# Antibody Fv design against a QacR-like protein from Pelotomaculum

The surface covered by the Fv was a mostly helical patch, with some loop residues, on a transcription regulator QacR C-terminal domain-containing protein from Pelotomaculum. The sequence used may represent a single domain. Every structure and binding outcome here came from computation, not experiment.

Target: MFLYLEEQTFTEWWEQLDKIFSHCESVTEKLYAYGDFISGIERPLNSAEREFIGKVGTDSEAGKKFVAIVNKSFENIKKFISEGIASGECRNENLFELSFIISCFYSGLSRYSSYMMDKEASKVLYRKATTLLLHGISPRSGT

Starting Fv: VH: EVQLEESGGGLVTPGGSLRLSCAASGYTFDNSTLSWVRQTPEKRLEWVAFILSDVNFTSYPDTVKGRFTISRDDAKNTLYLQMSSLQSEDTAMYYCTRSIKNESYYWGRGTTLTVSS VL: QAVVTQESALTTSPGETVTLTCRSSTGAITIGDQANWVQEKPDHLFTGLIGATNKRFAGVPVRFSGSLIGGKAALTITGAQTEDEAIYFCALRTYFKYVFGGGTKLTVL

A model of the two together, with the target as the first chain:
């Protein structure tokens, strides 16, 4: 039940994001779209995830399936960051490390923003956070 | 050939409402961004709304958020802008635009909205 | 909230190369800002010229080119024509939001 709902929700999110991404002309737009989408999630998965992993463990069949779902989100982020490196919009750095840091950045925002602020304030925060992230991953002017 | 024709402009008192329409010809709603852009009496261009053609995604600047609603009717090939709580600062020529990524950026002829008491 | 600044007016002659610039109050313009250039001719005739910094739209003459120069977006007209006399607007696009510059009136004498 939990894994089915988690996988279904996740697939629906990326299907909607992929449609928006097809209209994006930059990784900048993809990052803003991603942040806006994550900020709008109604149920934080963090407590459900912790309870589930605590019951089944990461080495179980169900635990391995859960990890695969999470890893697919990371691979999707890695895919569009790879596009930004190829286009010159993002610094040419270790793709895995950059994508992992970006994934953790938004996951951290998701964990605490739902606890500490309402949805409208959260959207504003994610927009500002995306701006900060972009300053960190863009090529430096003149270099 | 793509043509965009706006209509529904006019004179409205402050606090009033109005709906603008944009009829597209020679165009199917396919992989495009549809927008409303206004030119103020001071000749400044301001973006006021957009909608994607193949997903329910819209965006507005803070100046009109909550007052303006963009929508489309794919069967009629028509774009709409529903405006409410109109203010004198909303006085402008309103243009319908259509953008296809890396291909085209078309503008209509415009329709005038005047908000005056 | 970004303020986009353009030259108010420029004068050139037929055959000359002229460059219009576009600057953002928030810092250097990057590829991610997706600079667009739009031409306004008399009777409110608007034509999109350049999108995504340097991508010429279909049917736009090759004399129009876009680039980034020194942290600014630039529209270069190589071999200006008398019909290029118009107002040119720069627009920055970030996450489907546009901010327009004040426009540059180009006179071709």
């Amino acid at each position: 039940m939990f894994l089915y709902l988690e996988e279904q929700t996740f697939t629906e999110w990326w299907e909607q994001l992929d449609k928006i991404f097809s209209h994006c002309e930059s990784v900048t737009e993809k990052l803003y779209a991603y942040g806006d989408f994550i900020s709008g999630i109604e149920r934080p998965l963090n407590s459900a995830e912790r309870e589930f992993i605590g019951k089944v463990g990461t080495d179980s069949e169900a635990g391995k399936k859960f990890v695969a779902i999470v890893n697919k989100s990371f691979e999707n982020i890695k895919k569009f960051i790879s596009e930004g490196i190829a286009s010159g919009e993002c610094r040419n750095e270790n793709l895995f490390e950059l994508s992992f840091i970006i994934s953790c950045f938004y996951s951290g925002l998701s964990r605490y923003s739902s606890y500490m602020m309402d949805k409208e304030a959260s959207k504003v925060l994610y927009r500002k956070a995306t701006t900060l992230l972009l300053h960190g991953i863009s090529p430096r002017s003149g270099t | 050939e793509v043509q965009l024709e706006e209509s529904g402009g006019g004179l409205v008192t402050p606090g009033g409402s109005l709906r603008l329409s944009c009829a597209a010809s020679g165009y199917t709603f396919d992989n495009s961004t549809l927008s409303w852009v206004r030119q103020t009496p001071e000749k400044r261009l301001e973006w006021v709304a957009f909608i994607l053609s193949d997903v329910n995604f819209t965006s507005y600047p803070d100046t009109v958020k909550g007052r303006f609603t963009i929508s489309r009717d794919d069967a009629k090939n028509t774009l709409y802008l529903q405006m409410s709580s109109l203010q004198s600062e909303d006085t402008a020529m309103y243009y319908c635009t259509r953008s296809i990524k890396n291909e085209s950026y078309y503008w209509g002829r415009g329709t005038t909205l005047t908000v005056s008491s | 909230q970004a303020v986009v600044t353009q030259e108010s007016a420029l004068t050139t002659s037929p055959g000359e190369t002229v460059t219009l610039t576009c600057r953002s109050s928030t810092g250097a313009i990057t590829i991610g800002d997706q600079a667009n250039w739009v031409q306004e001719k008399p009777d409110h005739l608007f034509t999109g010229l350049i999108g995504a910094t340097n991508k010429r739209f279909a049917g736009v003459p090759v004399r129009f080119s876009g680039s980034l120069i020194g942290g600014k977006a630039a529209l270069t007209i190589t071999g200006a024509q008398t019909e290029d006399e118009a107002i040119y607007f720069c627009a920055l696009r970030t996450y489907f939001k546009y901010v327009f510059g004040g426009g540059t009136k180009l006179t071709v004498l």

Heavy- and light-chain residues carry the prefixes H: and L:, and target residues carry none. Numbering is sequential along each chain. A script chose the replacements, and each mutant was built on the current lead and compared with it, beginning with the starting Fv.

## L:Y95I

L:Y95I, in CDR-L3, gave a predicted loss. Neither the starting Fv nor this mutant could be placed reliably on the target, so contacts offered no explanation.

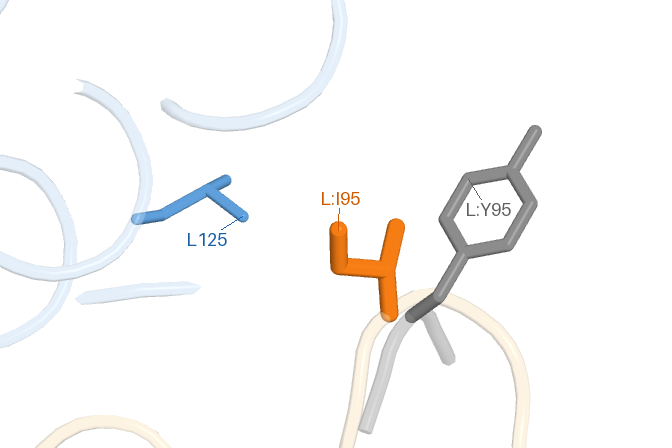
L:Y95I near target Leu125, with the old binder laid onto the new pose, the old side chain gray, the new one orange and the target blue. These views use one predicted model apiece and draw its polar contacts as dashes; the discussion ignores those that don't recur across predictions.

## H:N31T/H:S53G/L:Y95F/L:F96M

The predicted effect of H:N31T/H:S53G/L:Y95F/L:F96M was negative. These changes spanned CDR-H1, CDR-H2 and CDR-L3, but the binding mode stayed uncertain and the cause could not be traced.

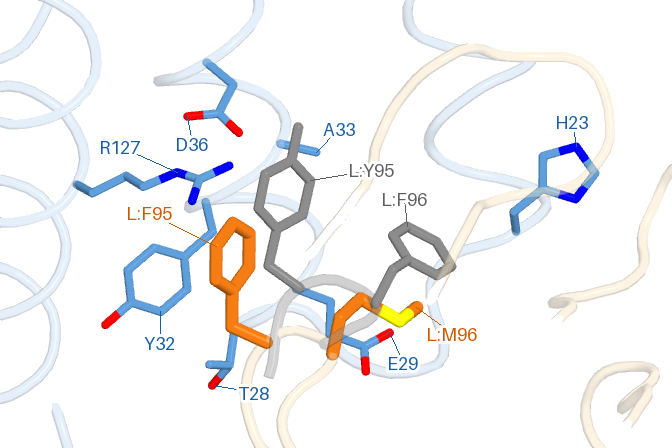
L:Y95F/L:F96M with target His23, Glu29, Tyr32 and Asp36.

## H:F57L

With H:F57L, the modelled interaction got weaker. A CDR-H2 aromatic ring gave way to a smaller aliphatic side chain, again without a dependable pose to interpret. The starting Fv remained the current lead.

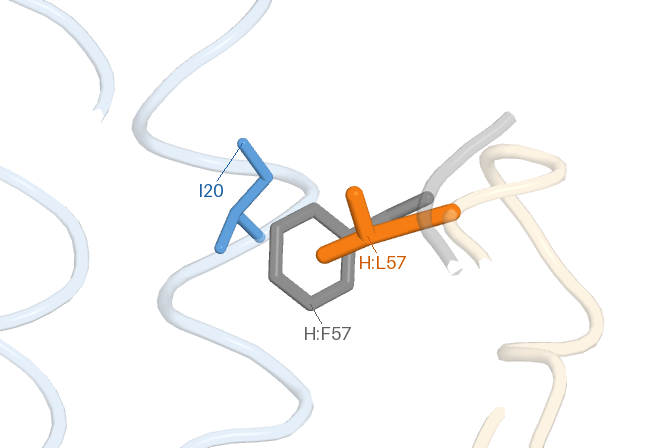
H:F57L with target Ile20.

## H:S99K

H:S99K brought a predicted gain and became the current lead. The Fv now had a defined pose, in which H:Lys99 of CDR-H3 formed a salt bridge with Glu25 in a target loop. Serine is short and neutral, so lysine's reach and positive charge probably helped anchor the Fv at this acidic site.

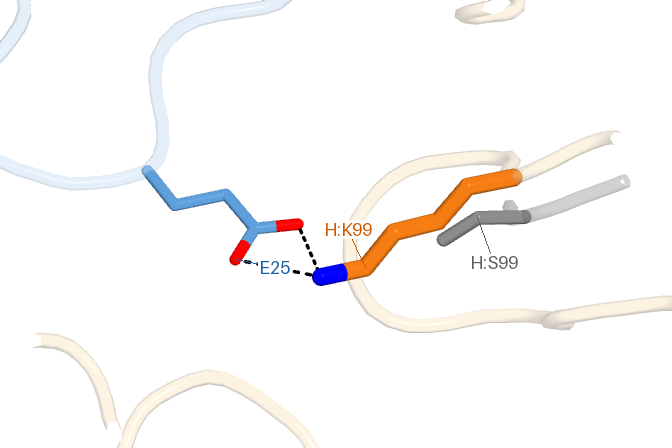
H:S99K with target Glu25.

## L:Y95I

On the lysine-bearing lead, L:Y95I caused a large predicted loss. L:Tyr95 had rested against Tyr32, Ala33, Asp36 and Arg127, hydrogen-bonding to Asp36 and, through backbone, to Glu29. Isoleucine has neither the ring nor the hydroxyl, which may explain why the pose became uncertain in this background.

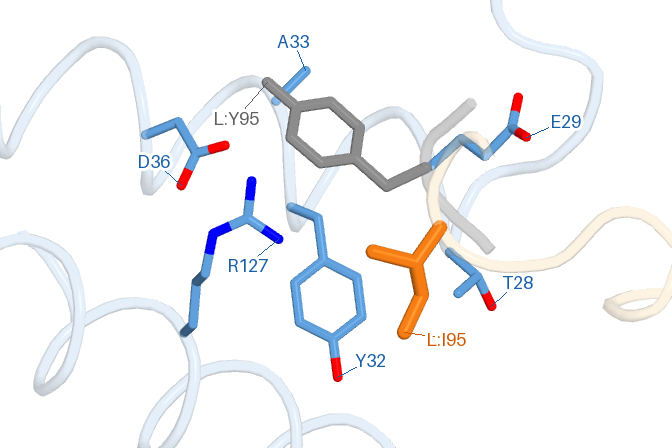
L:Y95I with target Glu29, Tyr32, Ala33, Asp36 and Arg127.

## H:K99R/L:G32D/L:R93K/L:F96Y

H:K99R/L:G32D/L:R93K/L:F96Y made the modelled interaction much weaker, leaving no reliable pose. In the lead, H:Lys99 paired with Glu25, L:Arg93 bridged Glu25 and Glu29, and L:Phe96 lay against His23 and Cys24. The lysine and arginine swaps kept charge but altered geometry, while L:Asp32 added an acid where glycine had skirted Glu89. Any of these could have contributed.

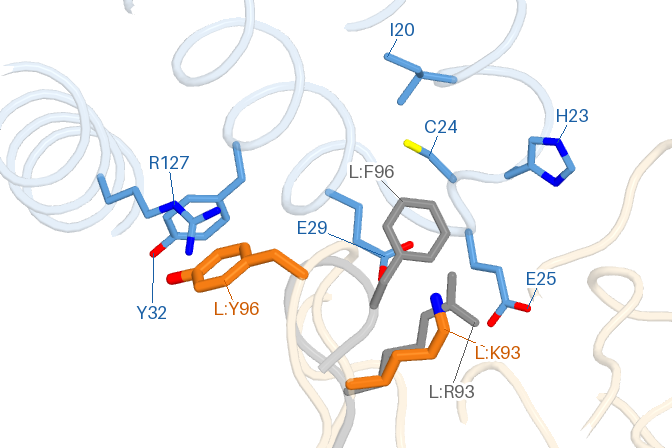
L:F96Y/L:R93K with target His23, Cys24, Glu25 and Glu29, the mutant laid onto the earlier design's pose.

## L:Q34T

The modelled interaction got stronger with L:Q34T, which was carried forward. In CDR-L1, glutamine had contacted Glu25 and Ser26, whereas threonine retained only Glu25. The contacts alone did not explain the gain, though a compact side chain may have fitted more easily beside the target loop.

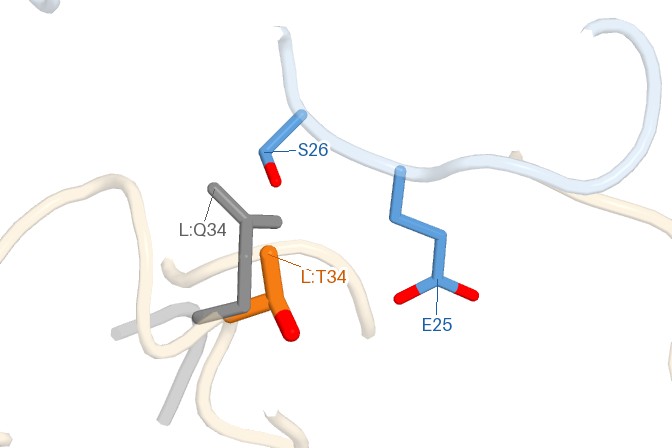
L:Q34T with target Glu25 and Ser26.

## H:K99M/H:K101H/L:G32S/L:A52V

For H:K99M/H:K101H/L:G32S/L:A52V, the predicted effect was strongly negative. Neutral H:Met99 lost the Glu25 salt bridge, and H:His101 traded lysine's hydrogen bonds with the Ser22 and Cys24 backbone for bonding to Glu25. L:Ser32 gained hydrogen bonds to Thr28 and Glu89, and L:Val52 pressed against Glu25. Removing positive charge near Glu25 plausibly outweighed these additions.

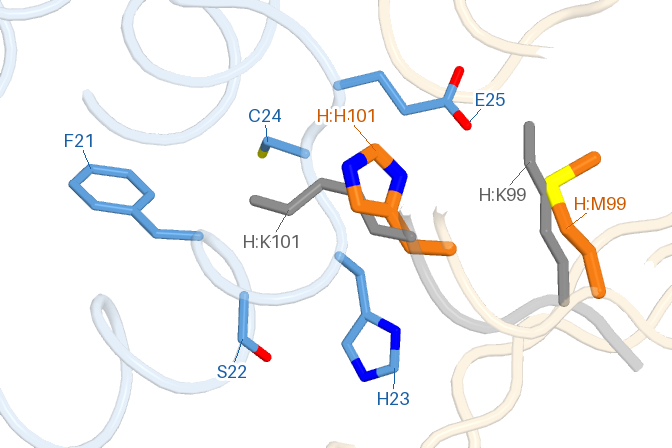
H:K101H/H:K99M with target Ser22, His23, Cys24 and Glu25.

## H:N31D/H:T33G/L:T34M/L:T94E

A large predicted loss followed H:N31D/H:T33G/L:T34M/L:T94E, and the pose became unreliable. L:Thr34 had sat against Glu25, while the other replaced residues only grazed the target. Methionine may have crowded the loop, and L:Glu94 may have been repelled by nearby Glu29, but neither was tested alone.

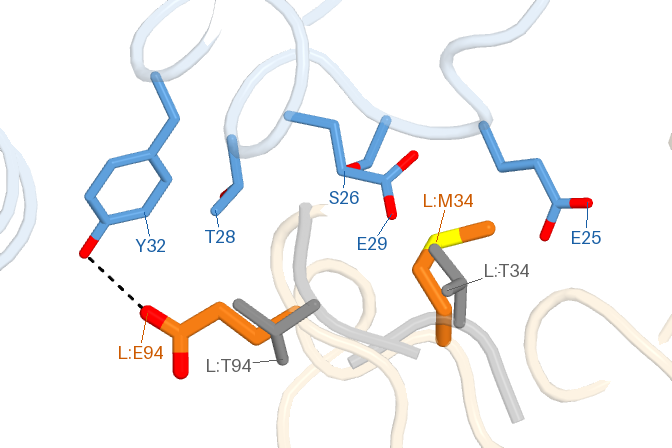
L:T94E/L:T34M with target Glu25, Ser26, Glu29 and Tyr32.

## H:K99S/H:E103L/L:T34M/L:Y98W

H:K99S/H:E103L/L:T34M/L:Y98W also produced a large predicted loss, with no settled binding mode. It reversed both accepted improvements in effect, removing the lysine and the threonine that faced Glu25. H:Glu103 and L:Tyr98 had made no consistent target contact, so the changes beside Glu25 were the likelier cause.

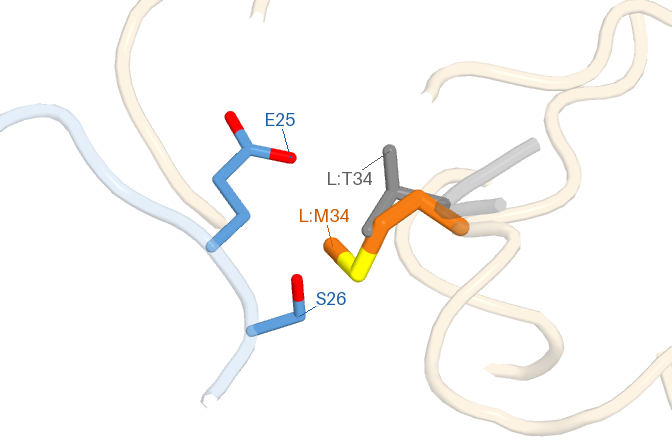
L:T34M with target Glu25 and Ser26.

## H:N31Y/L:T34I/L:R93G/L:Y95D

The modelled interaction got far weaker with H:N31Y/L:T34I/L:R93G/L:Y95D, and the Fv could no longer be placed with confidence. Glycine removed the side chain that had formed salt bridges with Glu25 and Glu29, while L:Asp95 put a negative charge where tyrosine had bonded to Asp36. Both looked ill suited to an acidic surface, although the other replacements may have contributed.

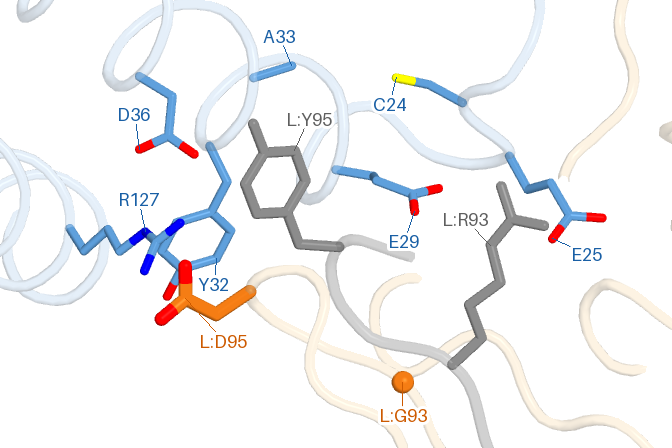
L:Y95D/L:R93G with target Glu25, Glu29, Tyr32 and Asp36.

## L:Y95I

With H:Lys99 and L:Thr34 both present, L:Y95I had a negative predicted effect. The pose survived, but isoleucine touched only Tyr32. Contact with Ala33 and Asp36 disappeared, as did the backbone hydrogen bonds of positions L:95 and L:96 to Glu29. Nothing appeared to take over the tyrosine's role.

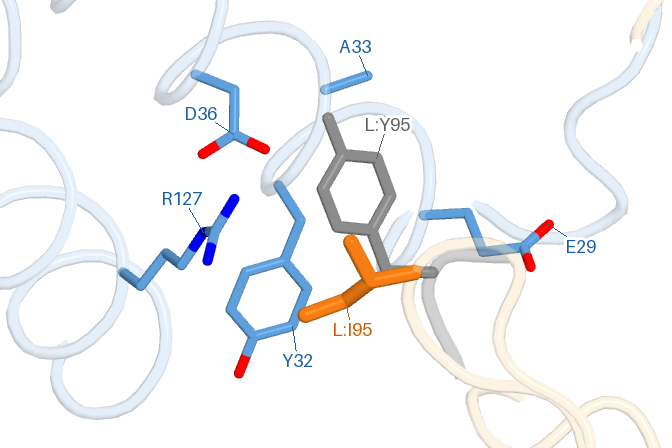
L:Y95I with target Glu29, Tyr32, Ala33 and Asp36.

## L:I31P

The predicted effect of L:I31P was neutral, and the current lead was kept. Proline in CDR-L1 only brushed Glu89, which isoleucine had lain against. L:Thr34 and L:Ala52 engaged Glu25 more, while L:Arg93 lost packing with Glu29 and L:Phe96 left Ile20. These shifts apparently cancelled out.

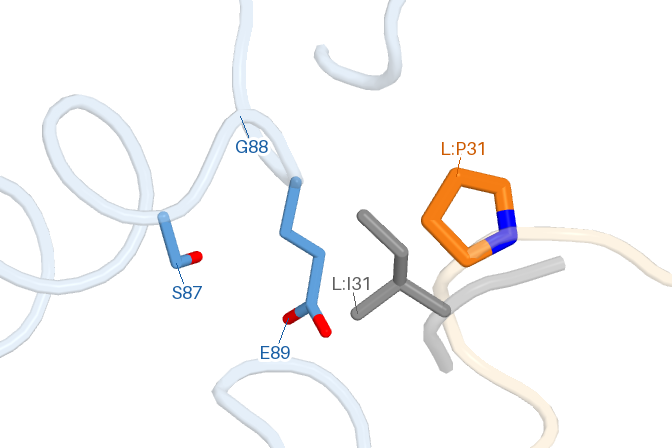
L:I31P with target Ser87, Gly88 and Glu89.

## L:F96Y

L:F96Y weakened the modelled interaction. Phenylalanine had nestled against Ile20, His23 and Cys24, whereas tyrosine lost these contacts and lay against Glu29, keeping the backbone hydrogen bond there. The extra hydroxyl was probably hard to accommodate in that partly nonpolar spot.

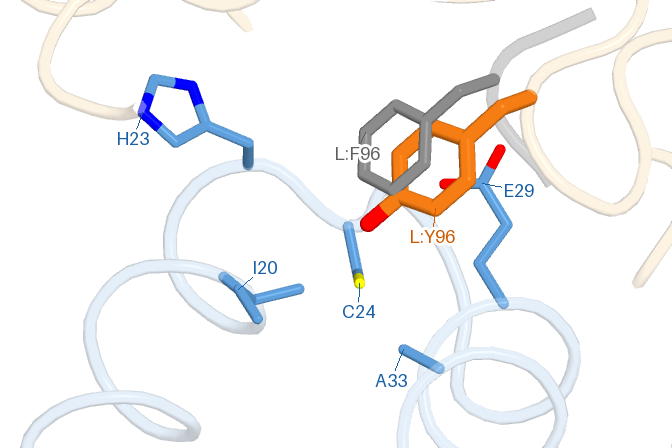
L:F96Y with target Ile20, His23, Cys24 and Glu29.

## H:L52V/L:R93K/L:T94S/L:Y95F

H:L52V/L:R93K/L:T94S/L:Y95F led to a large predicted loss and an uncertain pose, despite being chemically conservative. Valine shortened the side chain that met Ile20 and His23, lysine lacked arginine's broad guanidinium group for pairing with Glu25 and Glu29, and phenylalanine had no hydroxyl for Asp36. The individual costs could not be separated.

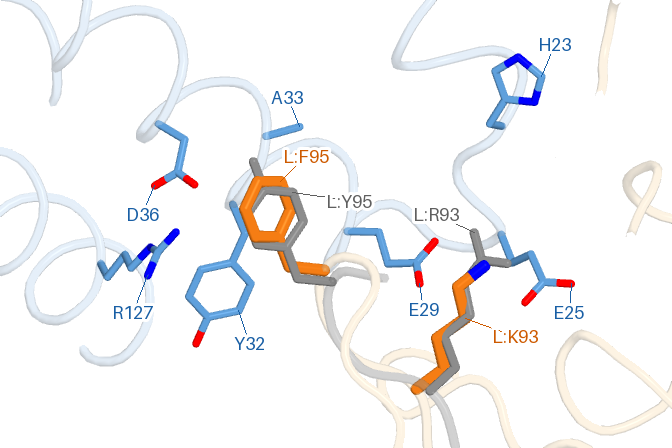
L:Y95F/L:R93K with target His23, Glu25, Glu29 and Asp36.

## H:N31S/H:S32F/H:L52T/L:Y95M

With H:N31S/H:S32F/H:L52T/L:Y95M, the modelled interaction got much weaker. H:Ser31 gained a hydrogen bond to Ser22, and H:Phe32, like the serine before it, only skimmed His23. However, H:Thr52 lost Ile20, L:Met95 retained only Tyr32, and L:Phe96 shifted away from Ile20 and His23. Uncovering Ile20 and losing the Asp36 hydrogen bond probably cost more than was gained.

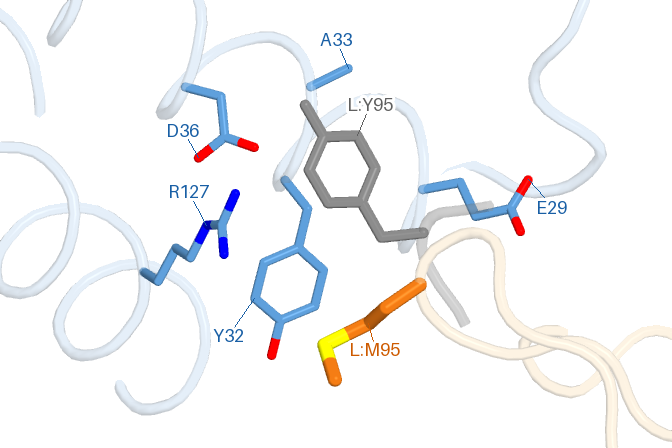
L:Y95M with target Glu29, Tyr32, Ala33 and Asp36.

## H:T33Y/H:F57Y/L:I31P/L:Y95I

H:T33Y/H:F57Y/L:I31P/L:Y95I gave a predicted gain and became the current lead. H:Phe57 had made no consistent contact, but H:Tyr57 lay against Ile20, Ala33 and Asp36 and hydrogen-bonded to Asp36. L:Ile95 settled against His23, Cys24, Glu29 and Ala33, keeping the backbone bond to Glu29. H:Tyr33 and L:Pro31 only grazed the target.

Elsewhere, new hydrogen bonds joined H:Ser59 to Arg127, L:Gly32 to Ser26 and L:Thr34 to Glu29, while H:Lys101 lost its bond to Ser22 and L:Phe96 left Ile20. H:Tyr57 seemed to take over the former role of L:Tyr95, which could explain why isoleucine was now accommodated, although no mutant isolated that effect.

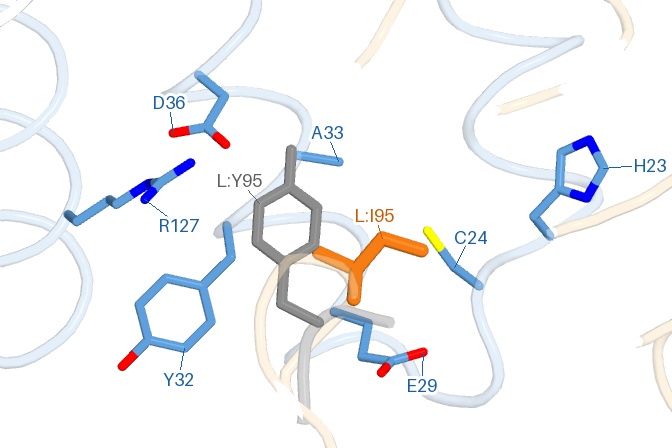
L:Y95I with target His23, Cys24, Glu29, Ala33 and Asp36.

## Final design

The best design overall combined H:T33Y/H:F57Y/H:S99K/L:I31P/L:Q34T/L:Y95I. Its modelled interaction was much stronger than that of the starting Fv, and its interface was predicted with confidence.

Final Fv: VH: EVQLEESGGGLVTPGGSLRLSCAASGYTFDNSYLSWVRQTPEKRLEWVAFILSDVNYTSYPDTVKGRFTISRDDAKNTLYLQMSSLQSEDTAMYYCTRKIKNESYYWGRGTTLTVSS VL: QAVVTQESALTTSPGETVTLTCRSSTGAITPGDTANWVQEKPDHLFTGLIGATNKRFAGVPVRFSGSLIGGKAALTITGAQTEDEAIYFCALRTIFKYVFGGGTKLTVL

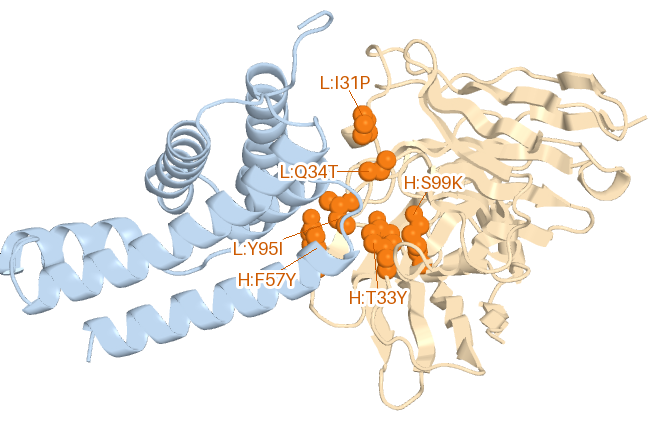
The whole final complex, with the target pale blue, the binder pale orange and side chains that differ from the start as orange spheres.

## What the target wants from a binder

The predictions favored positive charge and hydrogen-bond donors around Glu25 and Glu29. H:Lys99 paired with Glu25 and L:Arg93 with Glu29, supported by H:Lys101, L:Asn36 and a compact threonine at L:34. At the periphery, H:Ser59 bonded to Arg127 and framework H:Lys65 paired with Glu120.

On the helices, the models favored nonpolar cover for Ile20 and Ala33, supplied by H:Leu52, H:Val55, H:Tyr57 and L:Ile95, with L:Phe96 against Tyr32 and Arg127. They also favored a tyrosine hydrogen-bonded to Asp36, from either L:95 or H:57.

The changes to avoid, on these predictions, were adding a hydroxyl at L:96 and removing L:Tyr95 without another partner for Asp36. Replacing H:Lys99 or L:Arg93, shrinking H:Leu52, enlarging L:Thr34 and placing acids near the target's carboxylates also accompanied predicted losses, though only in combined mutants.